# Nanobody variants against Haemophilus influenzae MutH

The target was the DNA mismatch repair protein MutH: MIPQTLEQLLSQAQSIAGLTFGELADELHIPVPPDLKRDKGWVGMLLERALGATAGSKAEQDFSHLGVELKTLPINAEGYPLETTFVSLAPLVQNSGVKWENSHVRHKLSCVLWMPIEGSRHIPLRERHIGAPIFWKPTAEQERQLKQDWEELMDLIVLGKLDQITARIGEVMQLRPKGANSKAITKGIGKNGEVIDTLPLGFYLRKEFTAQILNAFLETKPL

The starting binder was a nanobody of 118 residues: QVQLQESGGGLVQAGGSLRLSCTTSGFDSGINIVSWFRQAPGEEREFVGRIRLSDSSTRYADSVKGRFTISRDNAKNTFYLQMNSLKTEDTAVYYCAAFDALLLRFYWGQGTQVTVSS

Predicted complex (target, then binder):
């Protein structure tokens, strides 16, 4: 059932917390693959199905009628994120007039439902657990950090300095290739302003940033 | 400390019934599910059933559906596993476990032996 309110969405997310992937998949009659090697999007699909996300384009939020994006967050046994988090493709051409305030990154990160999950490879997929939902909007400081990184990375893109982009650039967010293989090509801006072939790039949140989100949530829990 | 202690195990004839108890203490707000598992000698630990704390909804493994029931008594901080129509295949050490969804961590009891004789 598609949630009609934020309260309904959060209640549904809480209702699946503590289930294993196997238990939830069996309830939904979804086959569980033996591993994620050929099914890397499977966990996201499982949670989208369980929470009633609408089938939409990649550019839209998973719950566009509520303004909410669903993000899985694989964590290890110590509660630390195992992976960077993809946000959106970087606009490598036709990027004149794009500002932080109207960017896809800001839109995708404006309101997020984080679903922590057990992500360690030694745990069989069926036995991995779903964590408690974290509803999140960036704080003013978090938005400042994101905007600063976005502007720095976009300056390199629009000035044709793609060769200067490394994974080390950006405090909380970075650019990385977003292709399944080296044959994925797209258009970008070259050193002389010309259109060139290049690899698609995506904006990713660093693990340290998503760890901050998790830590703020845990700090409100009595021990 | 989150603590769980099972009791009520013993010897019972096939077709009989037995009620296990799981007394709990120290639950924090992240604990949202209490589960029963069992482990027969030389076998891997097997899920039996679970109860969700928010609404008391239950789910059971196919091997025990219709025969086992999980319930709780909030006043006693105790969860129960009622086992009916017992079979020799139900012989195992039975564990209750609490799952903390915030920490993605189980807390385990010590187990109680159930032996079903023919």
């Amino acid at each position: 059932m598609i949630p009609q309110t934020l309260e309904q969405l959060l209640s549904q997310a809480q209702s699946i917390a503590g289930l294993t992937f196997g238990e939830l998949a069996d309830e939904l009659h979804i086959p569980v693959p033996p591993d994620l090697k050929r099914d890397k999007g499977w966990v996201g699909m499982l949670l989208e199905r369980a929470l009633g996300a609408t089938a939409g384009s990649k550019a839209e939020q998973d719950f566009s009628h509520l303004g909410v994006e669903l993000k899985t967050l694989p964590i290890n046994a110590e509660g630390y994120p195992l992976e960077t988090t993809f946000v959106s493709l970087a606009p490598l051409v036709q990027n004149s007039g794009v500002k932080w305030e109207n960017s896809h990154v800001r839109h995708k990160l404006s309101c997020v439902l984080w679903m922590p999950i057990e992500g360690s490879r030694h745990i069989p997929l069926r036995e991995r657990h779903i964590g408690a939902p974290i509803f999140w909007k960036p704080t003013a400081e978090q938005e400042r950090q994101l905007k600063q990184d976005w502007e720095e990375l976009m300056d390199l893109i629009v000035l044709g300095k793609l060769d200067q982009i490394t994974a080390r650039i950006g405090e909380v967010m970075q650019l990385r290739p977003k292709g399944a293989n080296s044959k994925a090509i797209t258009k970008g801006i070259g050193k002389n302003g010309e259109v060139i072939d290049t690899l698609p790039l995506g904006f990713y949140l660093r693990k340290e940033f998503t760890a901050q989100i998790l830590n703020a949530f845990l700090e409100t829990k009595p021990l | 400390q989150v603590q769980l202690q099972e009791s009520g195990g013993g010897l019972v004839q096939a077709g009989g019934s037995l009620r296990l108890s799981c007394t709990t203490s120290g639950f924090d707000s992240g604990i949202n599910i209490v589960s029963w598992f069992r482990q027969a000698p030389g076998e891997e630990r097997e899920f039996v059933g679970r109860i969700r704390l928010s609404d008391s909804s239950t789910r059971y493994a196919d091997s025990v559906k219709g025969r086992f029931t999980i319930s709780r008594d909030n006043a006693k901080n105790t969860f129960y596993l009622q086992m009916n129509s017992l079979k020799t295949e139900d012989t195992a050490v039975y564990y209750c476990a609490a799952f903390d969804a915030l920490l993605l961590r189980f807390y385990w009891g010590q187990g109680t032996q159930v032996t079903v004789s023919s």

The site on MutH combined helical residues such as Ser15, Glu23 and Phe217 with loops running from Ala17 to Leu19 and from His129 to Ala132. Numbering is sequential along each chain and follows no antibody scheme. All structures and mutation effects described here were predicted by computer, and none was measured. Each variant was built from, and compared with, the incumbent, the best design up to that point.

## The binder's CDR3 loop

The first variant changed Phe106 to Leu in CDR3, the third of the nanobody's binding loops. The starting design had no reliable placement on MutH, so Phe106 had no assignable partners. According to the prediction, the mutation left the binder just as poor at holding the target. Its placement remained uncertain, and the start stayed the incumbent.

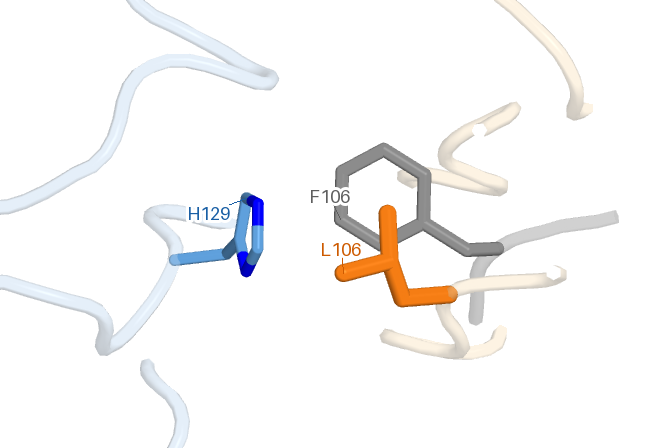
Phe106 to Leu is shown with MutH's His129, with the old side chain gray, the new one orange and the target blue. The close-ups each come from a single predicted structure, whose polar contacts are dashed; the discussion ignores those that don't recur across predictions.

The next variant combined Phe99 to Asn with Leu104 to Gln, replacing hydrophobic residues whose partners were likewise unknown. This binder was predicted to bind about as strongly as the incumbent. It offered no trustworthy contacts to interpret, and neither mutation was kept.

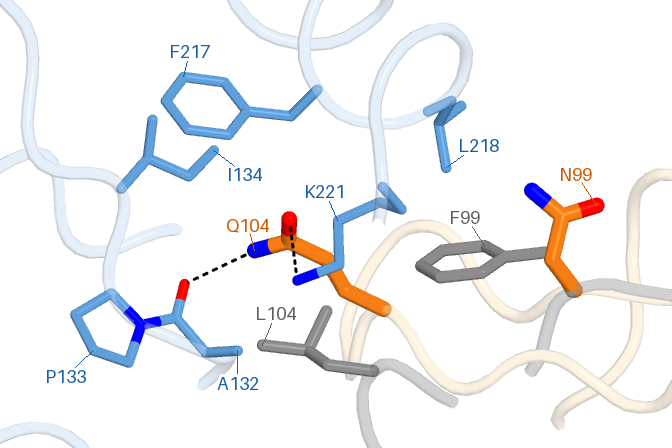
Phe99 to Asn and Leu104 to Gln are shown with MutH's Ala132, Phe217 and Leu218, the old binder laid onto the new pose.

## CDR1 and CDR2

Arg52 to Lys exchanged one positive side chain for another in CDR2, where the arginine's contacts were also undefined. As a result, a large amount of predicted affinity was gained, and this variant became the incumbent. The nanobody now took a definite position, with Lys52 hydrogen bonding to the backbone of the target's Ser15. Since the charge was unchanged, lysine's compact amine probably fitted there better than arginine's broad guanidinium group.

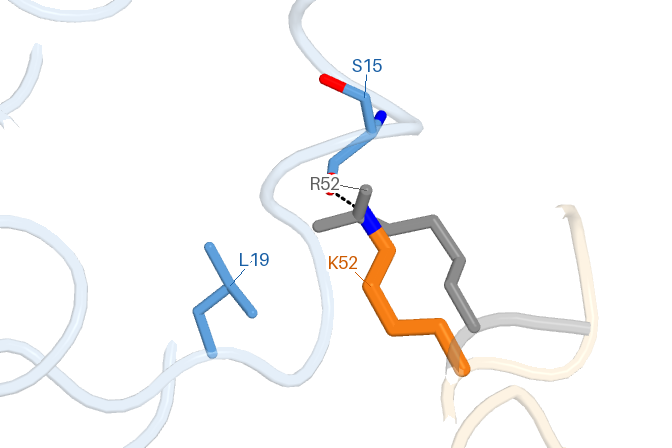
Arg52 to Lys is shown with MutH's Ser15 and Leu19.

Ser54 to Arg lengthened a CDR2 residue that had no consistent partner. The prediction made this binder worse at holding the target, and it was set aside. Arg54 lay against MutH's Ser11 and hydrogen bonded to it, but the binder's Ala101 and Leu104 lost their respective packing against the target's Ala17 and His129. Those losses may have outweighed the gains.

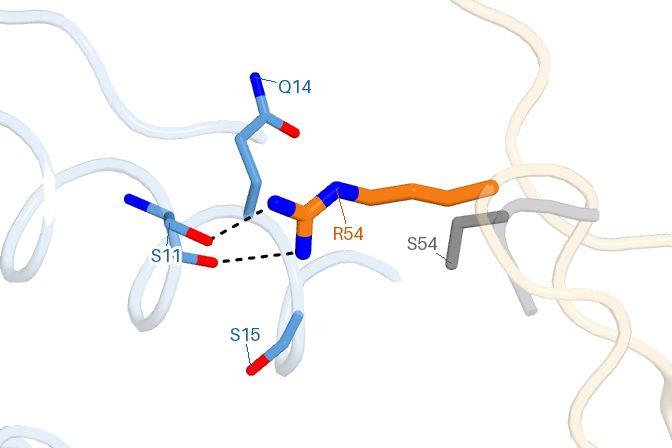
Ser54 to Arg is shown with MutH's Ser11, Gln14 and Ser15.

Ser54 to Arg was then paired with Asn32 to Ala in CDR1, where the asparagine hydrogen bonded to the backbone of the target's Ala17. This binder was expected to bind more strongly than the incumbent, and both mutations were carried forward. Ala32 only grazed MutH's Ala17 and Gly18, while Arg54 bonded to Ser11 and rested on Gln14. Because Arg54 alone had been unfavorable, the alanine made the difference, perhaps by letting CDR1 settle more easily.

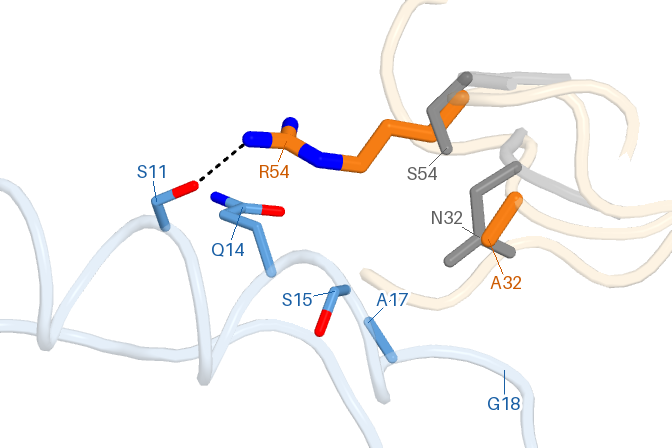
Asn32 to Ala and Ser54 to Arg are shown with MutH's Ser11, Gln14, Ala17 and Gly18.

## Around the target's Gly18 and Ala132

Phe99 to Leu and Leu102 to Trp came together in CDR3. Phe99 had lain against the target's Gly18 and His129, and Leu102 against Ala132 and Phe217. As a result of the pair, much predicted affinity was lost, and the incumbent stood. The binder no longer had a reliable placement. Lost aromatic packing or crowding by tryptophan could have been responsible, but the two were not separated.

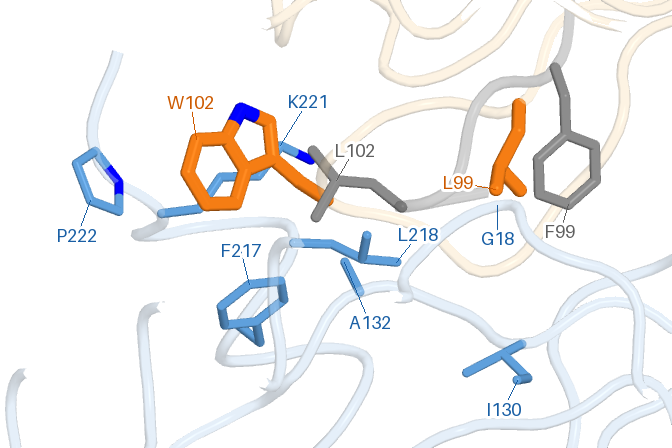
Phe99 to Leu and Leu102 to Trp are shown with MutH's Gly18, Ala132 and Phe217.

Ala101 to Phe enlarged a CDR3 residue that nestled against MutH's Ala17, Gly131 and Ala132 and shared a backbone hydrogen bond with Ala132. According to the prediction, the binder became far worse at holding the target, so alanine stayed. No dependable pose remained, suggesting that a ring could not fit where the two backbones met.

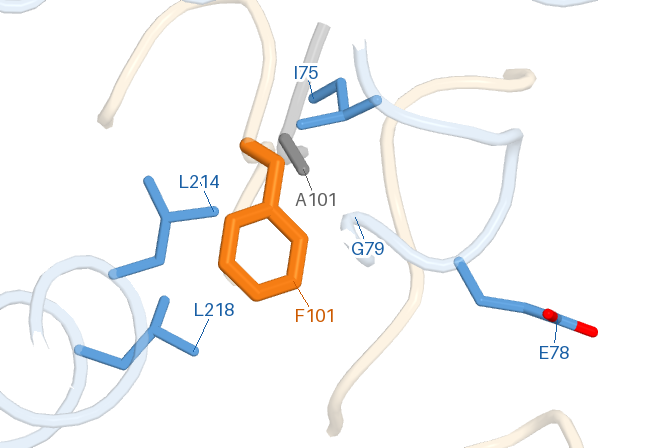
Ala101 to Phe is shown with MutH's Ile75, Leu214 and Leu218, the old binder laid onto the new pose.

Ile33 to Val trimmed a CDR1 side chain resting on the target's Gly18. This binder was predicted to bind more strongly and became the incumbent. Val33 kept that contact, while the binder's Ser29 gained a hydrogen bond to the backbone of MutH's Pro222. The shorter side chain plausibly allowed a closer fit.

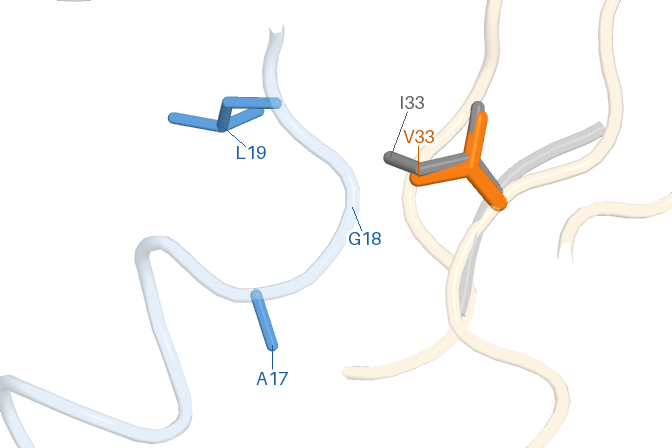
Ile33 to Val is shown with MutH's Ala17, Gly18 and Leu19.

## Along the target's Ser11 to Glu27

Arg54 to Leu removed a CDR2 charge that had bonded to MutH's Ser11 and lain against Gln14 and Ser15. Predicted affinity was essentially neither gained nor lost, and the incumbent stayed. Leu54 touched only Ser15, and the binder's Arg59 traded its salt bridge with the target's Asp26 for bridges with Glu23 and Glu27. The Ser11 bond thus appeared dispensable.

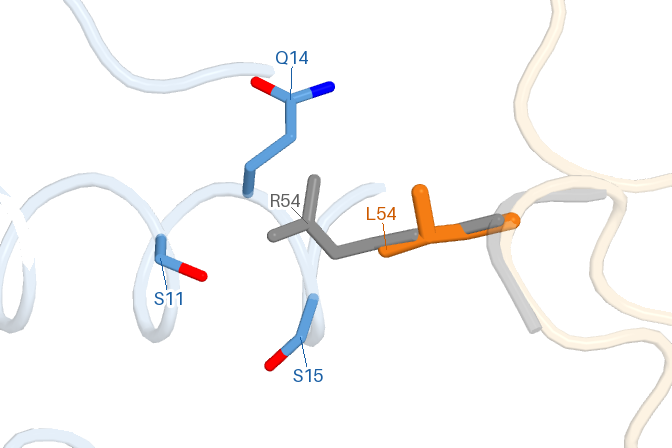
Arg54 to Leu is shown with MutH's Ser11, Gln14 and Ser15.

Arg54 to Ile replaced the same arginine, together with Phe106 to Gln in CDR3, where the ring had rested on the target's His129. According to the prediction, the pair made the binder better at holding the target, and both were kept. Ile54 merely brushed MutH's Gln14, and Gln106 scarcely reached His129. Elsewhere, the binder's Phe99 gained packing against the target's Glu118, and its Arg59 no longer sat near the target's Arg126. Better packing and less repulsion may have helped, though neither mutation could be credited alone.

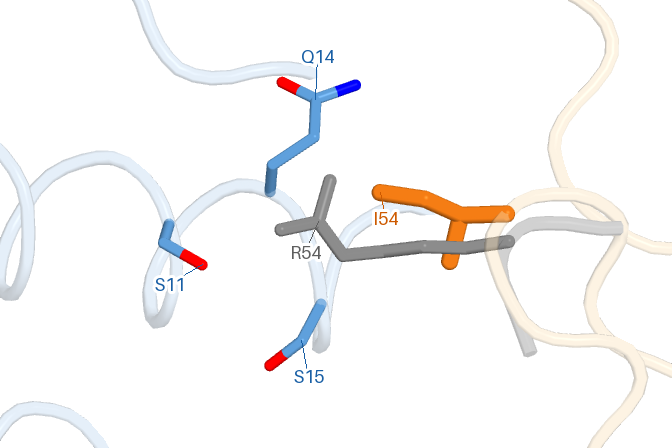
Arg54 to Ile is shown with MutH's Ser11, Gln14 and Ser15.

Ala32 to Asn and Lys52 to Arg restored two starting residues. Ala32 had grazed MutH's Ala17 and Gly18, while Lys52 bonded to the Ser15 backbone and leaned on Leu19. This binder was predicted to bind far more weakly than the incumbent and was dropped. Both replacements kept the same partners, so local contacts did not explain the result. Their bulk may have strained the wider fit, since the binder's Ser29 lost its Pro222 bond and Phe99 its Glu118 contact.

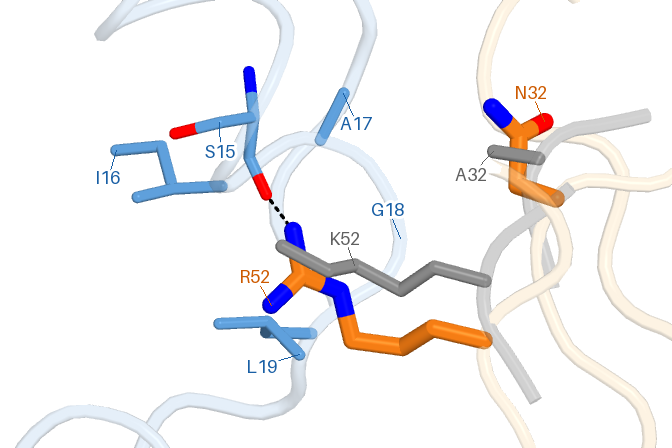
Ala32 to Asn and Lys52 to Arg are shown with MutH's Ser15 through Leu19.

Arg50 to Lys altered a CDR2 residue that formed a salt bridge with the target's Glu23. As a result, predicted affinity was lost, and arginine stayed. Lys50 kept the bridge and added a hydrogen bond to the Gly18 backbone, but the binder's Lys52 and Ala101 lost their packing against MutH's Leu19 and Ala17. The shorter side chain may have drawn those residues out of position.

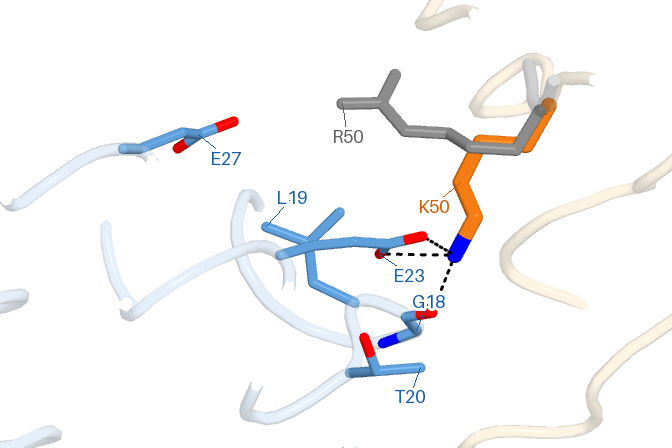
Arg50 to Lys is shown with MutH's Gly18, Leu19 and Glu23.

## CDR3 beside the target's Ala132 and Phe217

Ala101 to Tyr returned to the alanine tucked against MutH's Ala17, Gly131 and Ala132. The prediction made this binder far worse at holding the target, and it was not kept. Tyr101 retained the backbone bond to Ala132, but the nanobody shifted, separating its Val33 from Gly18 and its Arg50 from Glu23. As with phenylalanine, the ring was probably too large.

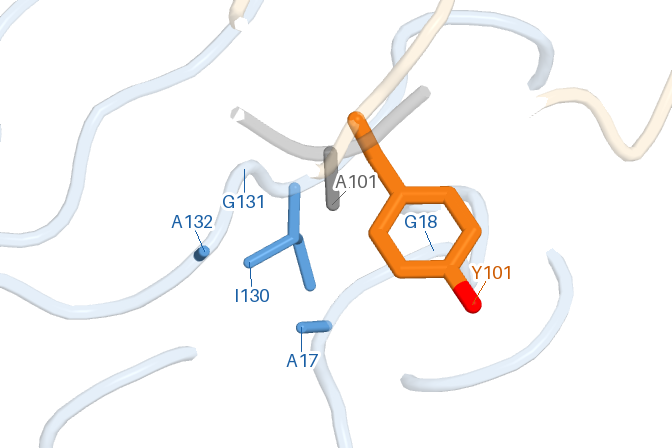
Ala101 to Tyr is shown with MutH's Ala17, Gly18, Gly131 and Ala132.

Leu102 to Glu put a charge where leucine had touched the target's Ala132, Phe217 and Lys221. This binder was expected to bind about as strongly as the incumbent, which stayed. Glu102 still lay against Phe217, and the binder's Ser29 switched its hydrogen bond from Pro222 to Lys221. The nearby positive lysine may have made the acid tolerable.

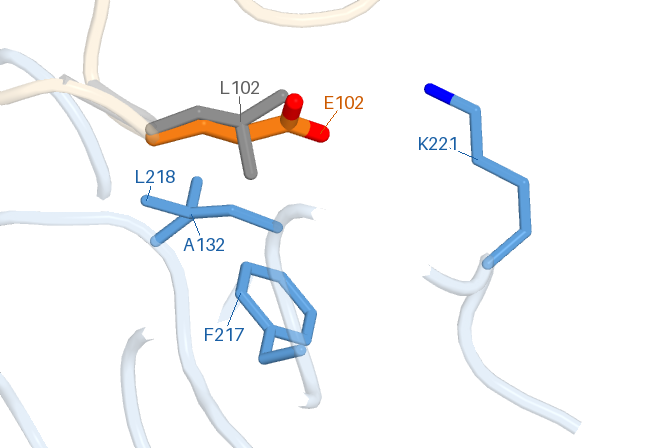
Leu102 to Glu is shown with MutH's Ala132, Phe217, Leu218 and Lys221.

## The whole interface

The best design carried Asn32 to Ala, Ile33 to Val, Arg52 to Lys, Ser54 to Ile and Phe106 to Gln. It had a confidently modelled interface and was predicted to bind far better than the start.

Its sequence was: QVQLQESGGGLVQAGGSLRLSCTTSGFDSGIAVVSWFRQAPGEEREFVGRIKLIDSSTRYADSVKGRFTISRDNAKNTFYLQMNSLKTEDTAVYYCAAFDALLLRQYWGQGTQVTVSS

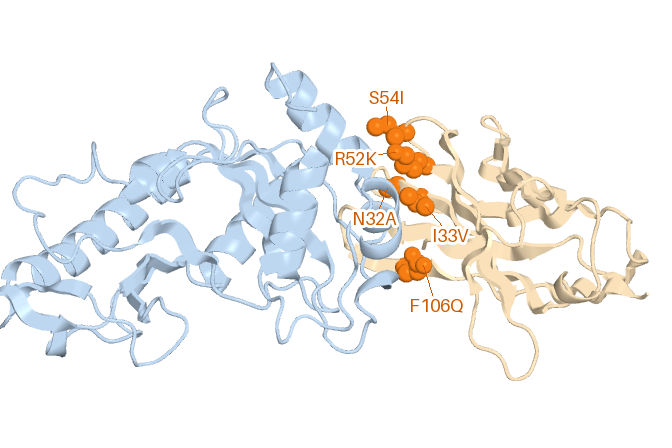
The final complex is shown with MutH pale blue, the nanobody pale orange and side chains that differ from the start as orange spheres.

The predictions favored a largely hydrophobic CDR3, with Phe99 against MutH's Gly18, Glu118 and His129, Leu103 against Leu218, and Leu104 against the strand from Pro116 to Glu118. They favored small side chains near the target's Ala17 and Gly18: alanine at binder positions 32 and 101, and valine at 33. Positive residues mattered in shape as well as charge, with lysine preferred at 52 for the Ser15 backbone and arginine at 50 for Glu23, while the framework's Arg45 paired with MutH's Glu127. Binder positions 54 and 102 were more forgiving. The changes to avoid were an aromatic ring at 101, arginine at 52, lysine at 50, and leucine at 99 combined with tryptophan at 102.